# Shaping an antibody interface for a DUF2442 protein

The target is a DUF2442 domain-containing protein from Alphaproteobacteria.

Target sequence: MASANISEVRITAAHDGEAELLVTLTFANGGRSLVTLDEFAARTLLASTNASTSEQLIGVSWDQVRDALIASSNRFTEHTA

Starting antibody Fv, with each chain numbered sequentially: VH: QVQLVQSGAEVKKPGSSVKVSCKASGGIFTRYYIHWVRQAPGQGLEWIGRIDPGDGVTNYNQKFKGRATITADKSTSTAYMELSSLRSEDTAVYYCARSSYQQRGLLEYWGQGTLVTVSS VL: QIQLTQSPSSLSASVGDRVTITCSASSSSELFYWYQQKPGKAPKAWIYYGDVLQSGVPSRFSGSGSGTDYTLTISSLQPEDFATYYCQQLKDNLVTFGGGTKVEIK

Every structure and outcome here is a computational prediction, and none was measured in a laboratory.

## The light-chain loops and their heavy-chain neighbours

What happens if light-chain Asp51→Lys reverses a charge in CDR-L2? Predicted binding is greatly reduced relative to the starting design, which serves as the reference until a candidate improves on it. The aspartate forms a salt bridge with target Arg66, hydrogen-bonds to target Trp62 and rests against target Met1. With lysine, no reliable bound structure emerges, plausibly because a positive charge now faces the arginine.

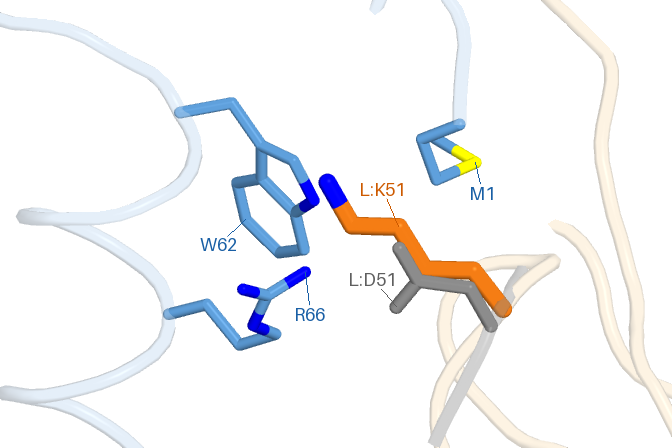
Light-chain Asp51→Lys is overlaid on the reference pose, with the old side chain in gray, the new in orange and target Met1, Trp62 and Arg66 in blue. Throughout, dashed lines are the polar contacts of just the one model drawn; some don't hold up in repeat predictions, and the text doesn't count them.

How does light-chain Ser29→Thr, in CDR-L1, fare? Predicted affinity is much lower. The serine makes a backbone-to-backbone hydrogen bond with target Leu34, whereas the candidate cannot be placed with confidence. Threonine has the same backbone groups, so that contact alone does not explain the loss. Its branched side chain may disturb the shape of the loop.

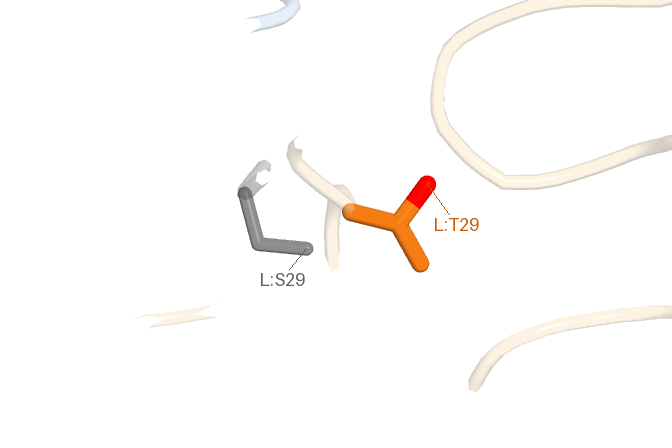
Light-chain Ser29→Thr is shown with no target residue near enough to draw.

What about heavy-chain Tyr101→Ala in CDR-H3 together with light-chain Leu31→Tyr in CDR-L1? The pair is expected to hurt binding. In the reference, the tyrosine lies against target His15, and the leucine nestles among target Ser33, Val35 and Trp62. One replacement may leave a gap and the other may crowd its site, but the candidate's placement is too uncertain to tell.

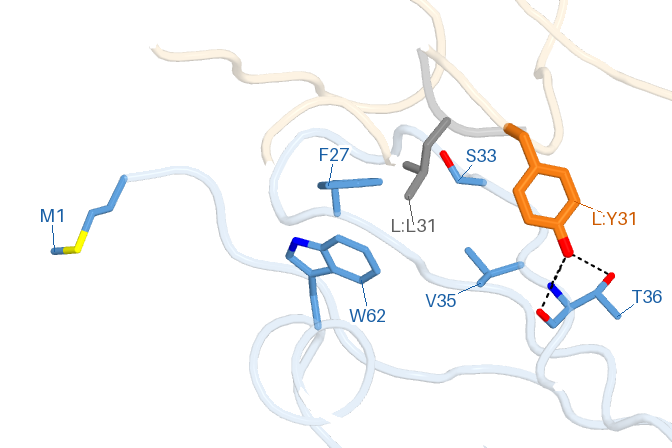
Light-chain Leu31→Tyr is shown with target Met1, Phe27, Ser33, Val35, Thr36 and Trp62.

Suppose CDR-L2 takes both light-chain Tyr49→Gln and Gly50→Arg: what follows? This is predicted to be severely damaging. The tyrosine covers target Trp62 and Leu69, while the glycine only grazes target Met1. The candidate yields no dependable complex, and either losing an aromatic ring or adding a long, charged side chain beside this hydrophobic patch could be responsible.

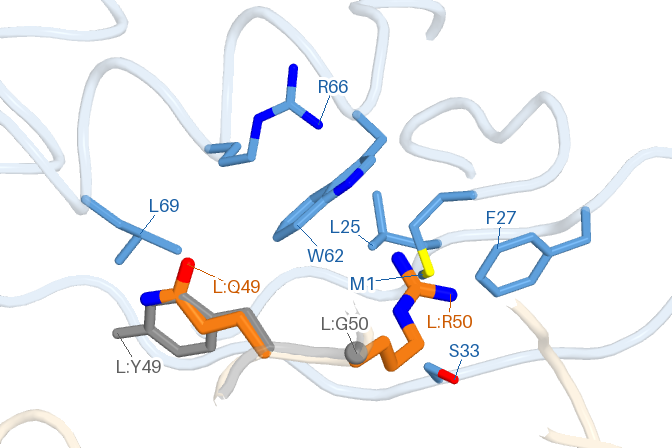
Light-chain Tyr49→Gln and Gly50→Arg are overlaid on the reference pose with target Met1, Leu25, Phe27, Ser33, Trp62, Arg66 and Leu69.

What if heavy-chain Tyr101→His accompanies light-chain Ser29→Thr? Predicted binding is sharply reduced. Histidine keeps a ring at the position facing target His15, but neither that contact nor the light-chain bond to target Leu34 can be trusted in the uncertain structure. The threonine was very damaging alone, so we learn little about the histidine.

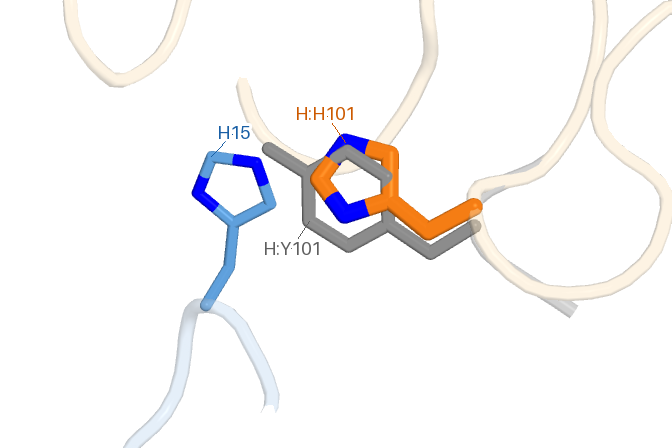
Heavy-chain Tyr101→His is overlaid on the reference pose beside target His15.

What would you expect from light-chain Val52→Phe in CDR-L2? Predicted affinity is far lower. Valine fits against Arg66 and Ile70 on a target helix, and with phenylalanine no convincing binding arrangement appears. Both side chains are hydrophobic, which suggests that the ring's size or shape is the problem.

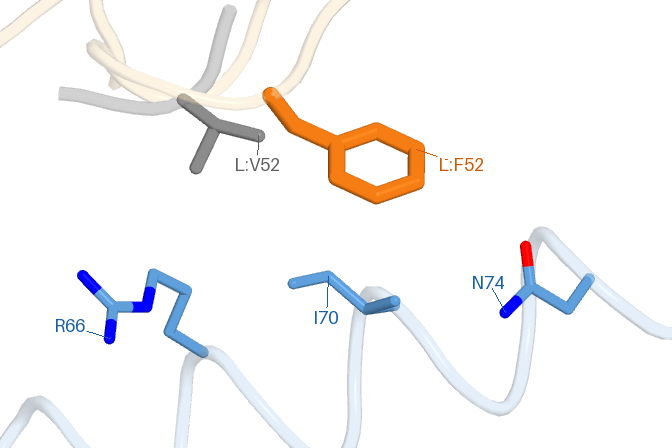
Light-chain Val52→Phe is shown with target Arg66, Ile70 and Asn74.

How does the design respond to heavy-chain Gln103→Gly in CDR-H3 plus light-chain Tyr49→Ala? The combination is expected to reduce affinity greatly. It removes both the amide that hydrogen-bonds to target Ser73 and the ring covering target Trp62 and Leu69, leaving the antibody's position unresolved. Either loss could matter.

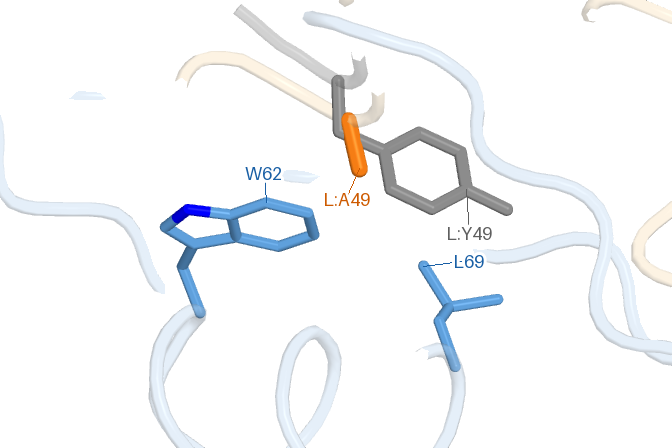
Light-chain Tyr49→Ala is shown with target Trp62 and Leu69.

And light-chain Asp51→Phe, which leaves that position uncharged? It is predicted to be highly damaging. Phenylalanine can supply neither the salt bridge to target Arg66 nor the hydrogen bond to target Trp62, and no reliable complex results. Since neutral and positive replacements both fare badly, losing the aspartate's interactions is a likelier common cause than repulsion.

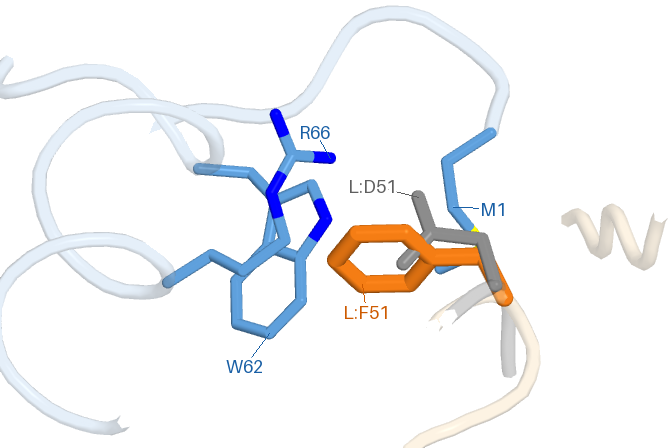
Light-chain Asp51→Phe is overlaid on the reference pose with target Met1, Trp62 and Arg66.

What does light-chain Ser28→Thr do in CDR-L1? Predicted binding is improved, and this candidate becomes the reference. Serine hydrogen-bonds to the backbone of target Arg32, while threonine instead leans against target Arg32 and Leu34. The backbone of light-chain Gly67 also gains a hydrogen bond to target Ser33. The added methyl group may help seat the light chain along this strand.

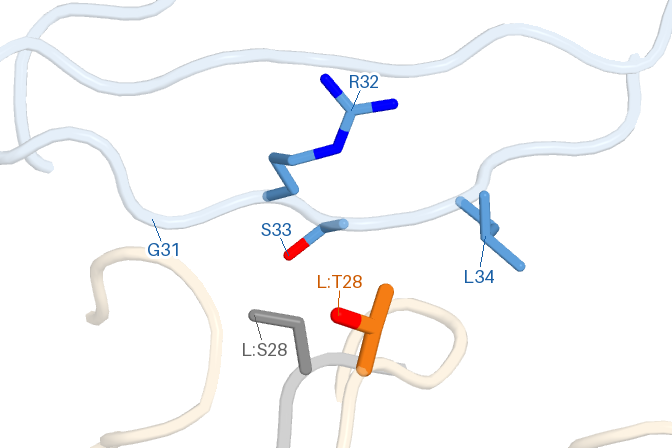
Light-chain Ser28→Thr is shown with target Gly31, Arg32, Ser33 and Leu34.

With that threonine in place, what comes of light-chain Ser29→Asn and Asp51→Trp? Predicted affinity is much lower. The reference's serine bonds to target Leu34 through its backbone, and its aspartate engages target Met1, Trp62 and Arg66. The candidate has no trustworthy placement. Losing the aspartate may be enough to explain this, though the asparagine could contribute.

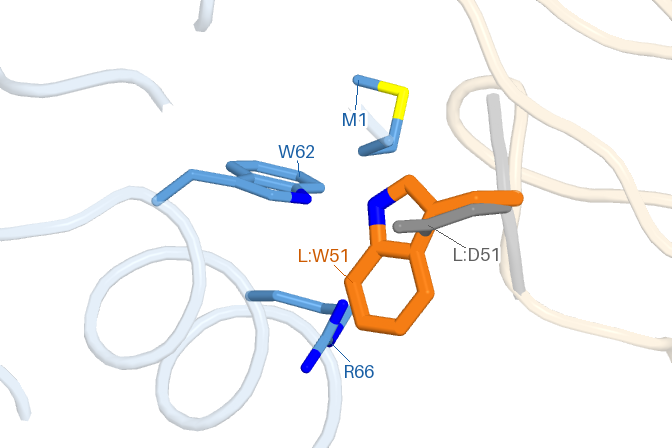
Light-chain Asp51→Trp is overlaid on the reference pose with target Met1, Trp62 and Arg66.

How do two polar replacements, heavy-chain Tyr101→Gln and light-chain Asp51→Thr, compare with the reference? They are expected to hurt binding badly. The ring against target His15 and the charge paired with target Arg66 both disappear, and the bound structure becomes uncertain. Threonine is close to aspartate in size but cannot form a salt bridge, which may be part of the cost.

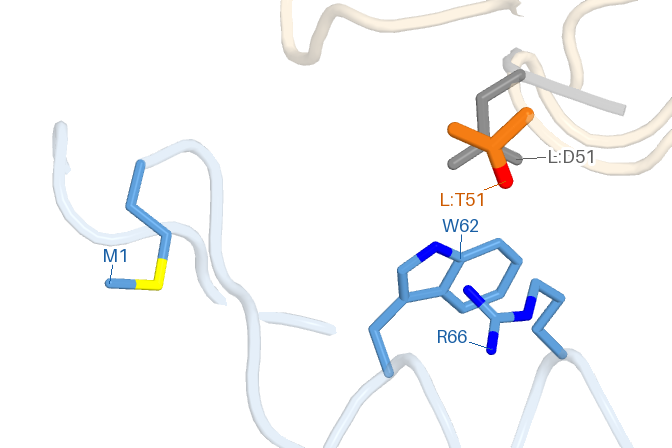
Light-chain Asp51→Thr is shown with target Met1, Trp62 and Arg66.

What about heavy-chain Tyr33→Phe in CDR-H1 with light-chain Asp51→Ser? Predicted binding is greatly reduced. The tyrosine only brushes target His15, whereas the aspartate holds target Trp62 and Arg66. Suspicion therefore falls on the missing carboxylate, although a paired change with no dependable structure cannot settle the matter.

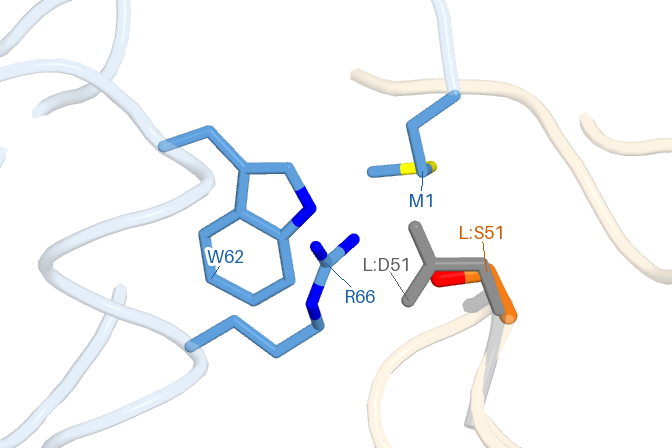
Light-chain Asp51→Ser is overlaid on the reference pose with target Met1, Trp62 and Arg66.

## CDR-H3 and the light chain along the target's helix and strands

What follows from heavy-chain Arg104→Thr in CDR-H3 together with light-chain Tyr49→Met? The pair is predicted to be very damaging. Methionine keeps the contacts with target Trp62 and Leu69, but threonine gives up the arginine's salt bridge to target Glu20 and finds no steady partner. Elsewhere, light-chain Thr28 leaves target Leu34, and light-chain Ser64 loses a hydrogen bond to the backbone of target Met1. The lost salt bridge is a plausible cause, but methionine is not thereby shown to be harmless.

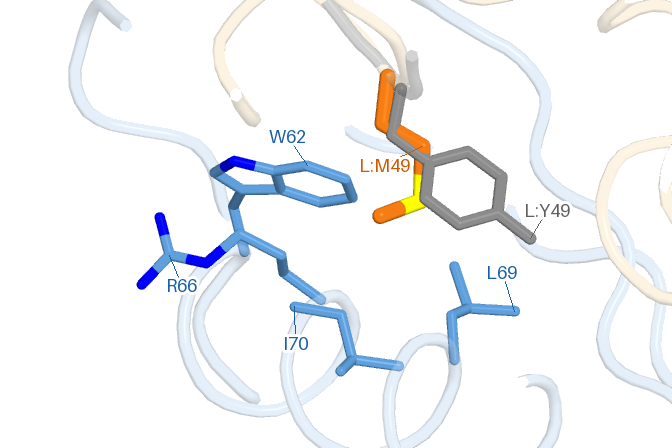
Light-chain Tyr49→Met is shown with target Trp62, Arg66, Leu69 and Ile70.

What would you expect of heavy-chain Ser100→Arg in CDR-H3 plus light-chain Glu30→Pro in CDR-L1? Together they are expected to enhance affinity, and both enter the reference. Where serine had no lasting contact, arginine reaches target Thr77 and hydrogen-bonds to the backbone of target Ser73. The glutamate lay against target Leu34, while proline meets target Phe27 and Trp62, aromatic partners that should suit its nonpolar ring.

The antibody also shifts on the target. Light-chain Thr28 moves from target Arg32 and Leu34 to Phe27 and Gly31, light-chain Tyr49 gains contact with target Arg66, and light-chain Ser29 loses its backbone bond to target Leu34. Neither replacement can be credited alone.

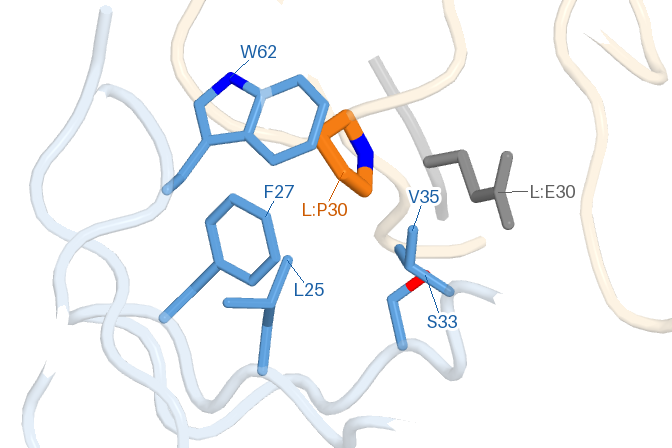
Light-chain Glu30→Pro is shown with the previous binder overlaid on the new pose, among target Leu25, Phe27, Ser33, Val35 and Trp62.

In this arrangement, how do light-chain Ser29→Asn and, in CDR-L3, light-chain Lys91→Gln fare? Predicted affinity is far lower. Asparagine, like the serine, only skims target Phe27 and Ser33, while glutamine loses the lysine's hydrogen bond to the backbone of target Arg32. Added contact between heavy-chain Arg100 and target Ser73 does not compensate. The lost bond may be the cause, but the earlier sensitivity of light-chain position 29 keeps the asparagine under suspicion.

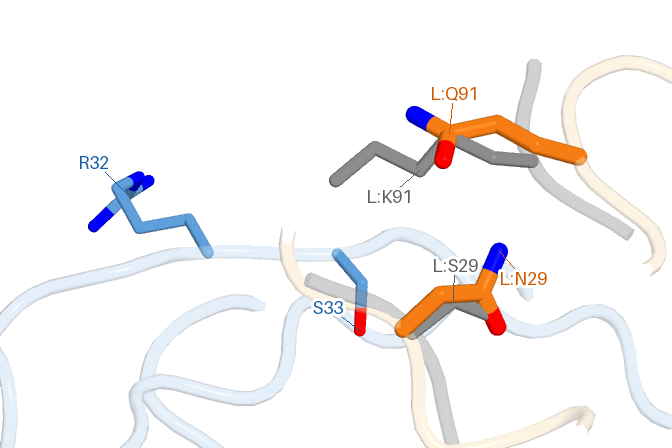
Light-chain Ser29→Asn and Lys91→Gln are shown with target Arg32 and Ser33.

What if light-chain Thr28→Ser is combined with light-chain Pro30→Leu? Predicted binding is reduced. Serine keeps contact with target Phe27 but loses Gly31. Leucine retains the proline's partners, target Phe27 and Trp62, and adds Leu25 and Ser33, so touching more residues is no guarantee of a gain. The threonine's methyl group, the proline's rigidity or both may be missed.

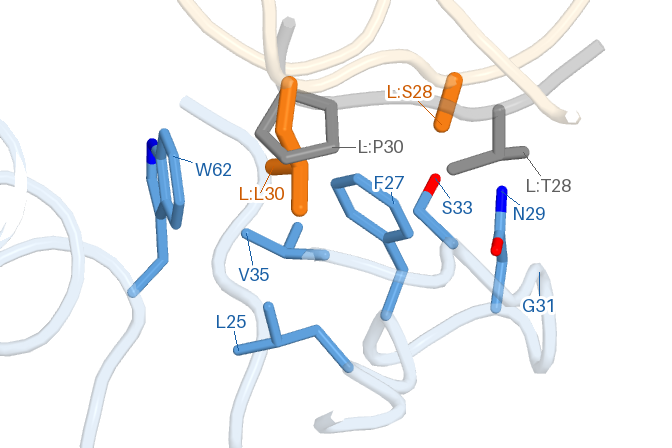
Light-chain Pro30→Leu and Thr28→Ser are shown with target Leu25, Phe27, Asn29, Gly31, Ser33, Val35 and Trp62.

## The heavy-chain loops

What do heavy-chain Gly26→Ser in CDR-H1 and Asp55→Leu in CDR-H2 do? Predicted binding is essentially unchanged, and neither is carried forward. Neither glycine nor serine contacts the target steadily, and leucine rests against target His15 as the aspartate does. That contact appears not to need a negative charge.

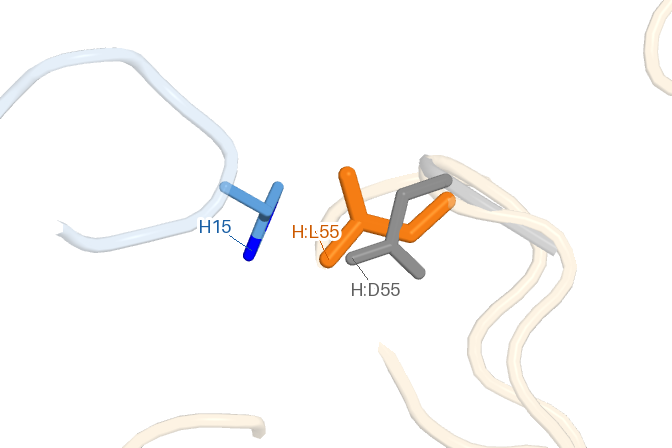
Heavy-chain Asp55→Leu is shown with target His15.

And heavy-chain Phe29→Leu in CDR-H1 with Gln102→Tyr in CDR-H3? The pair is predicted to be advantageous and joins the reference. The phenylalanine had no steady contact, whereas leucine meets target Phe76 and Glu78 and hydrogen-bonds to the latter through its own backbone. The glutamine touched target Asp38, while tyrosine spreads across target Glu20, Thr36, Leu37 and Asp38 and hydrogen-bonds to Glu20. A broad ring with a polar tip seems suited to this partly acidic surface. Heavy-chain Thr30 and Arg31 also gain contacts with target Phe76 and His15, respectively. Either replacement, or both, could account for the improvement.

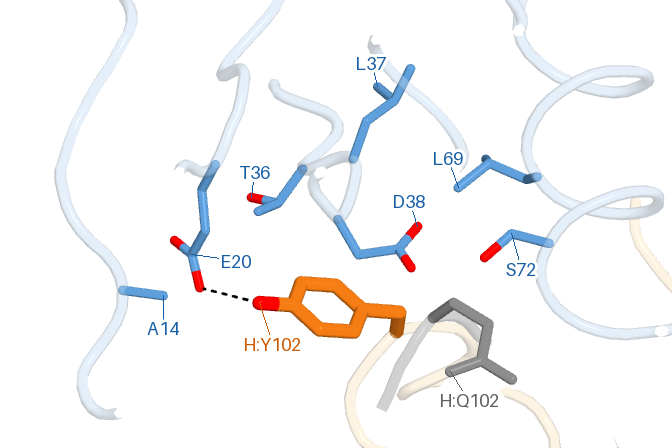
Heavy-chain Gln102→Tyr is shown with target Ala14, Glu20, Thr36, Leu37, Asp38, Leu69 and Ser72.

## The whole interface

This last candidate is the best overall, with predicted binding greatly improved over the start. It carries light-chain Ser28→Thr and Glu30→Pro, along with heavy-chain Phe29→Leu, Ser100→Arg and Gln102→Tyr.

Its sequence is: VH: QVQLVQSGAEVKKPGSSVKVSCKASGGILTRYYIHWVRQAPGQGLEWIGRIDPGDGVTNYNQKFKGRATITADKSTSTAYMELSSLRSEDTAVYYCARSRYYQRGLLEYWGQGTLVTVSS VL: QIQLTQSPSSLSASVGDRVTITCSASSTSPLFYWYQQKPGKAPKAWIYYGDVLQSGVPSRFSGSGSGTDYTLTISSLQPEDFATYYCQQLKDNLVTFGGGTKVEIK

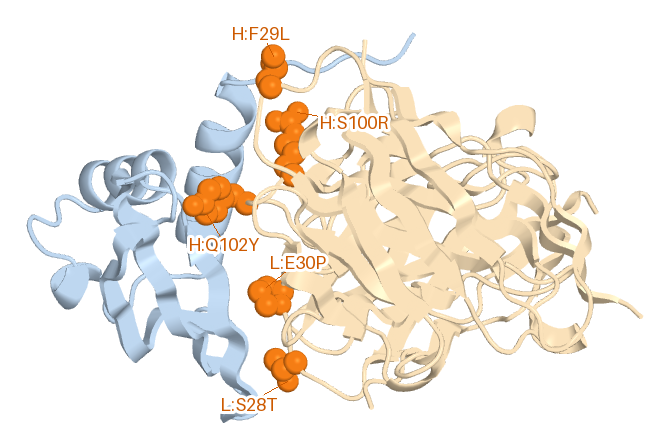
The final complex shows the target in pale blue and the binder in pale orange, with side chains that differ from the start as orange spheres.

So what does this target want from a binder? Along its helix, the predictions favor a negative charge at light-chain 51 facing target Arg66 and a compact hydrophobic residue at light-chain 52 against target Ile70. They also support keeping light-chain Tyr49 over target Trp62 and Leu69, though it was only ever replaced alongside another residue. By the strands, they favor light-chain Thr28 and Pro30 around target Phe27, with light-chain Lys91 reaching the backbone of target Arg32. Of the retained replacements, only the threonine shows its benefit in isolation.

On the heavy chain, the favored design uses long polar or basic side chains: Arg100 and Gln103 bond to target Ser73, and Arg98 and Arg100 pair with target Glu78. Heavy-chain Leu29 supplies nonpolar contact with target Phe76, and heavy-chain Arg31 engages target His15. Heavy-chain Tyr102 bonds to target Glu20, while heavy-chain Arg104 now rests on target Thr36. Heavy-chain Glu108 sits close to the like-charged target Glu78, a possible liability that remains untested.

The predictions argue against removing the charge at light-chain 51, putting a bulky ring at light-chain 52 or enlarging light-chain Ser29. They favor preserving these residues while extending contact from the surrounding loops.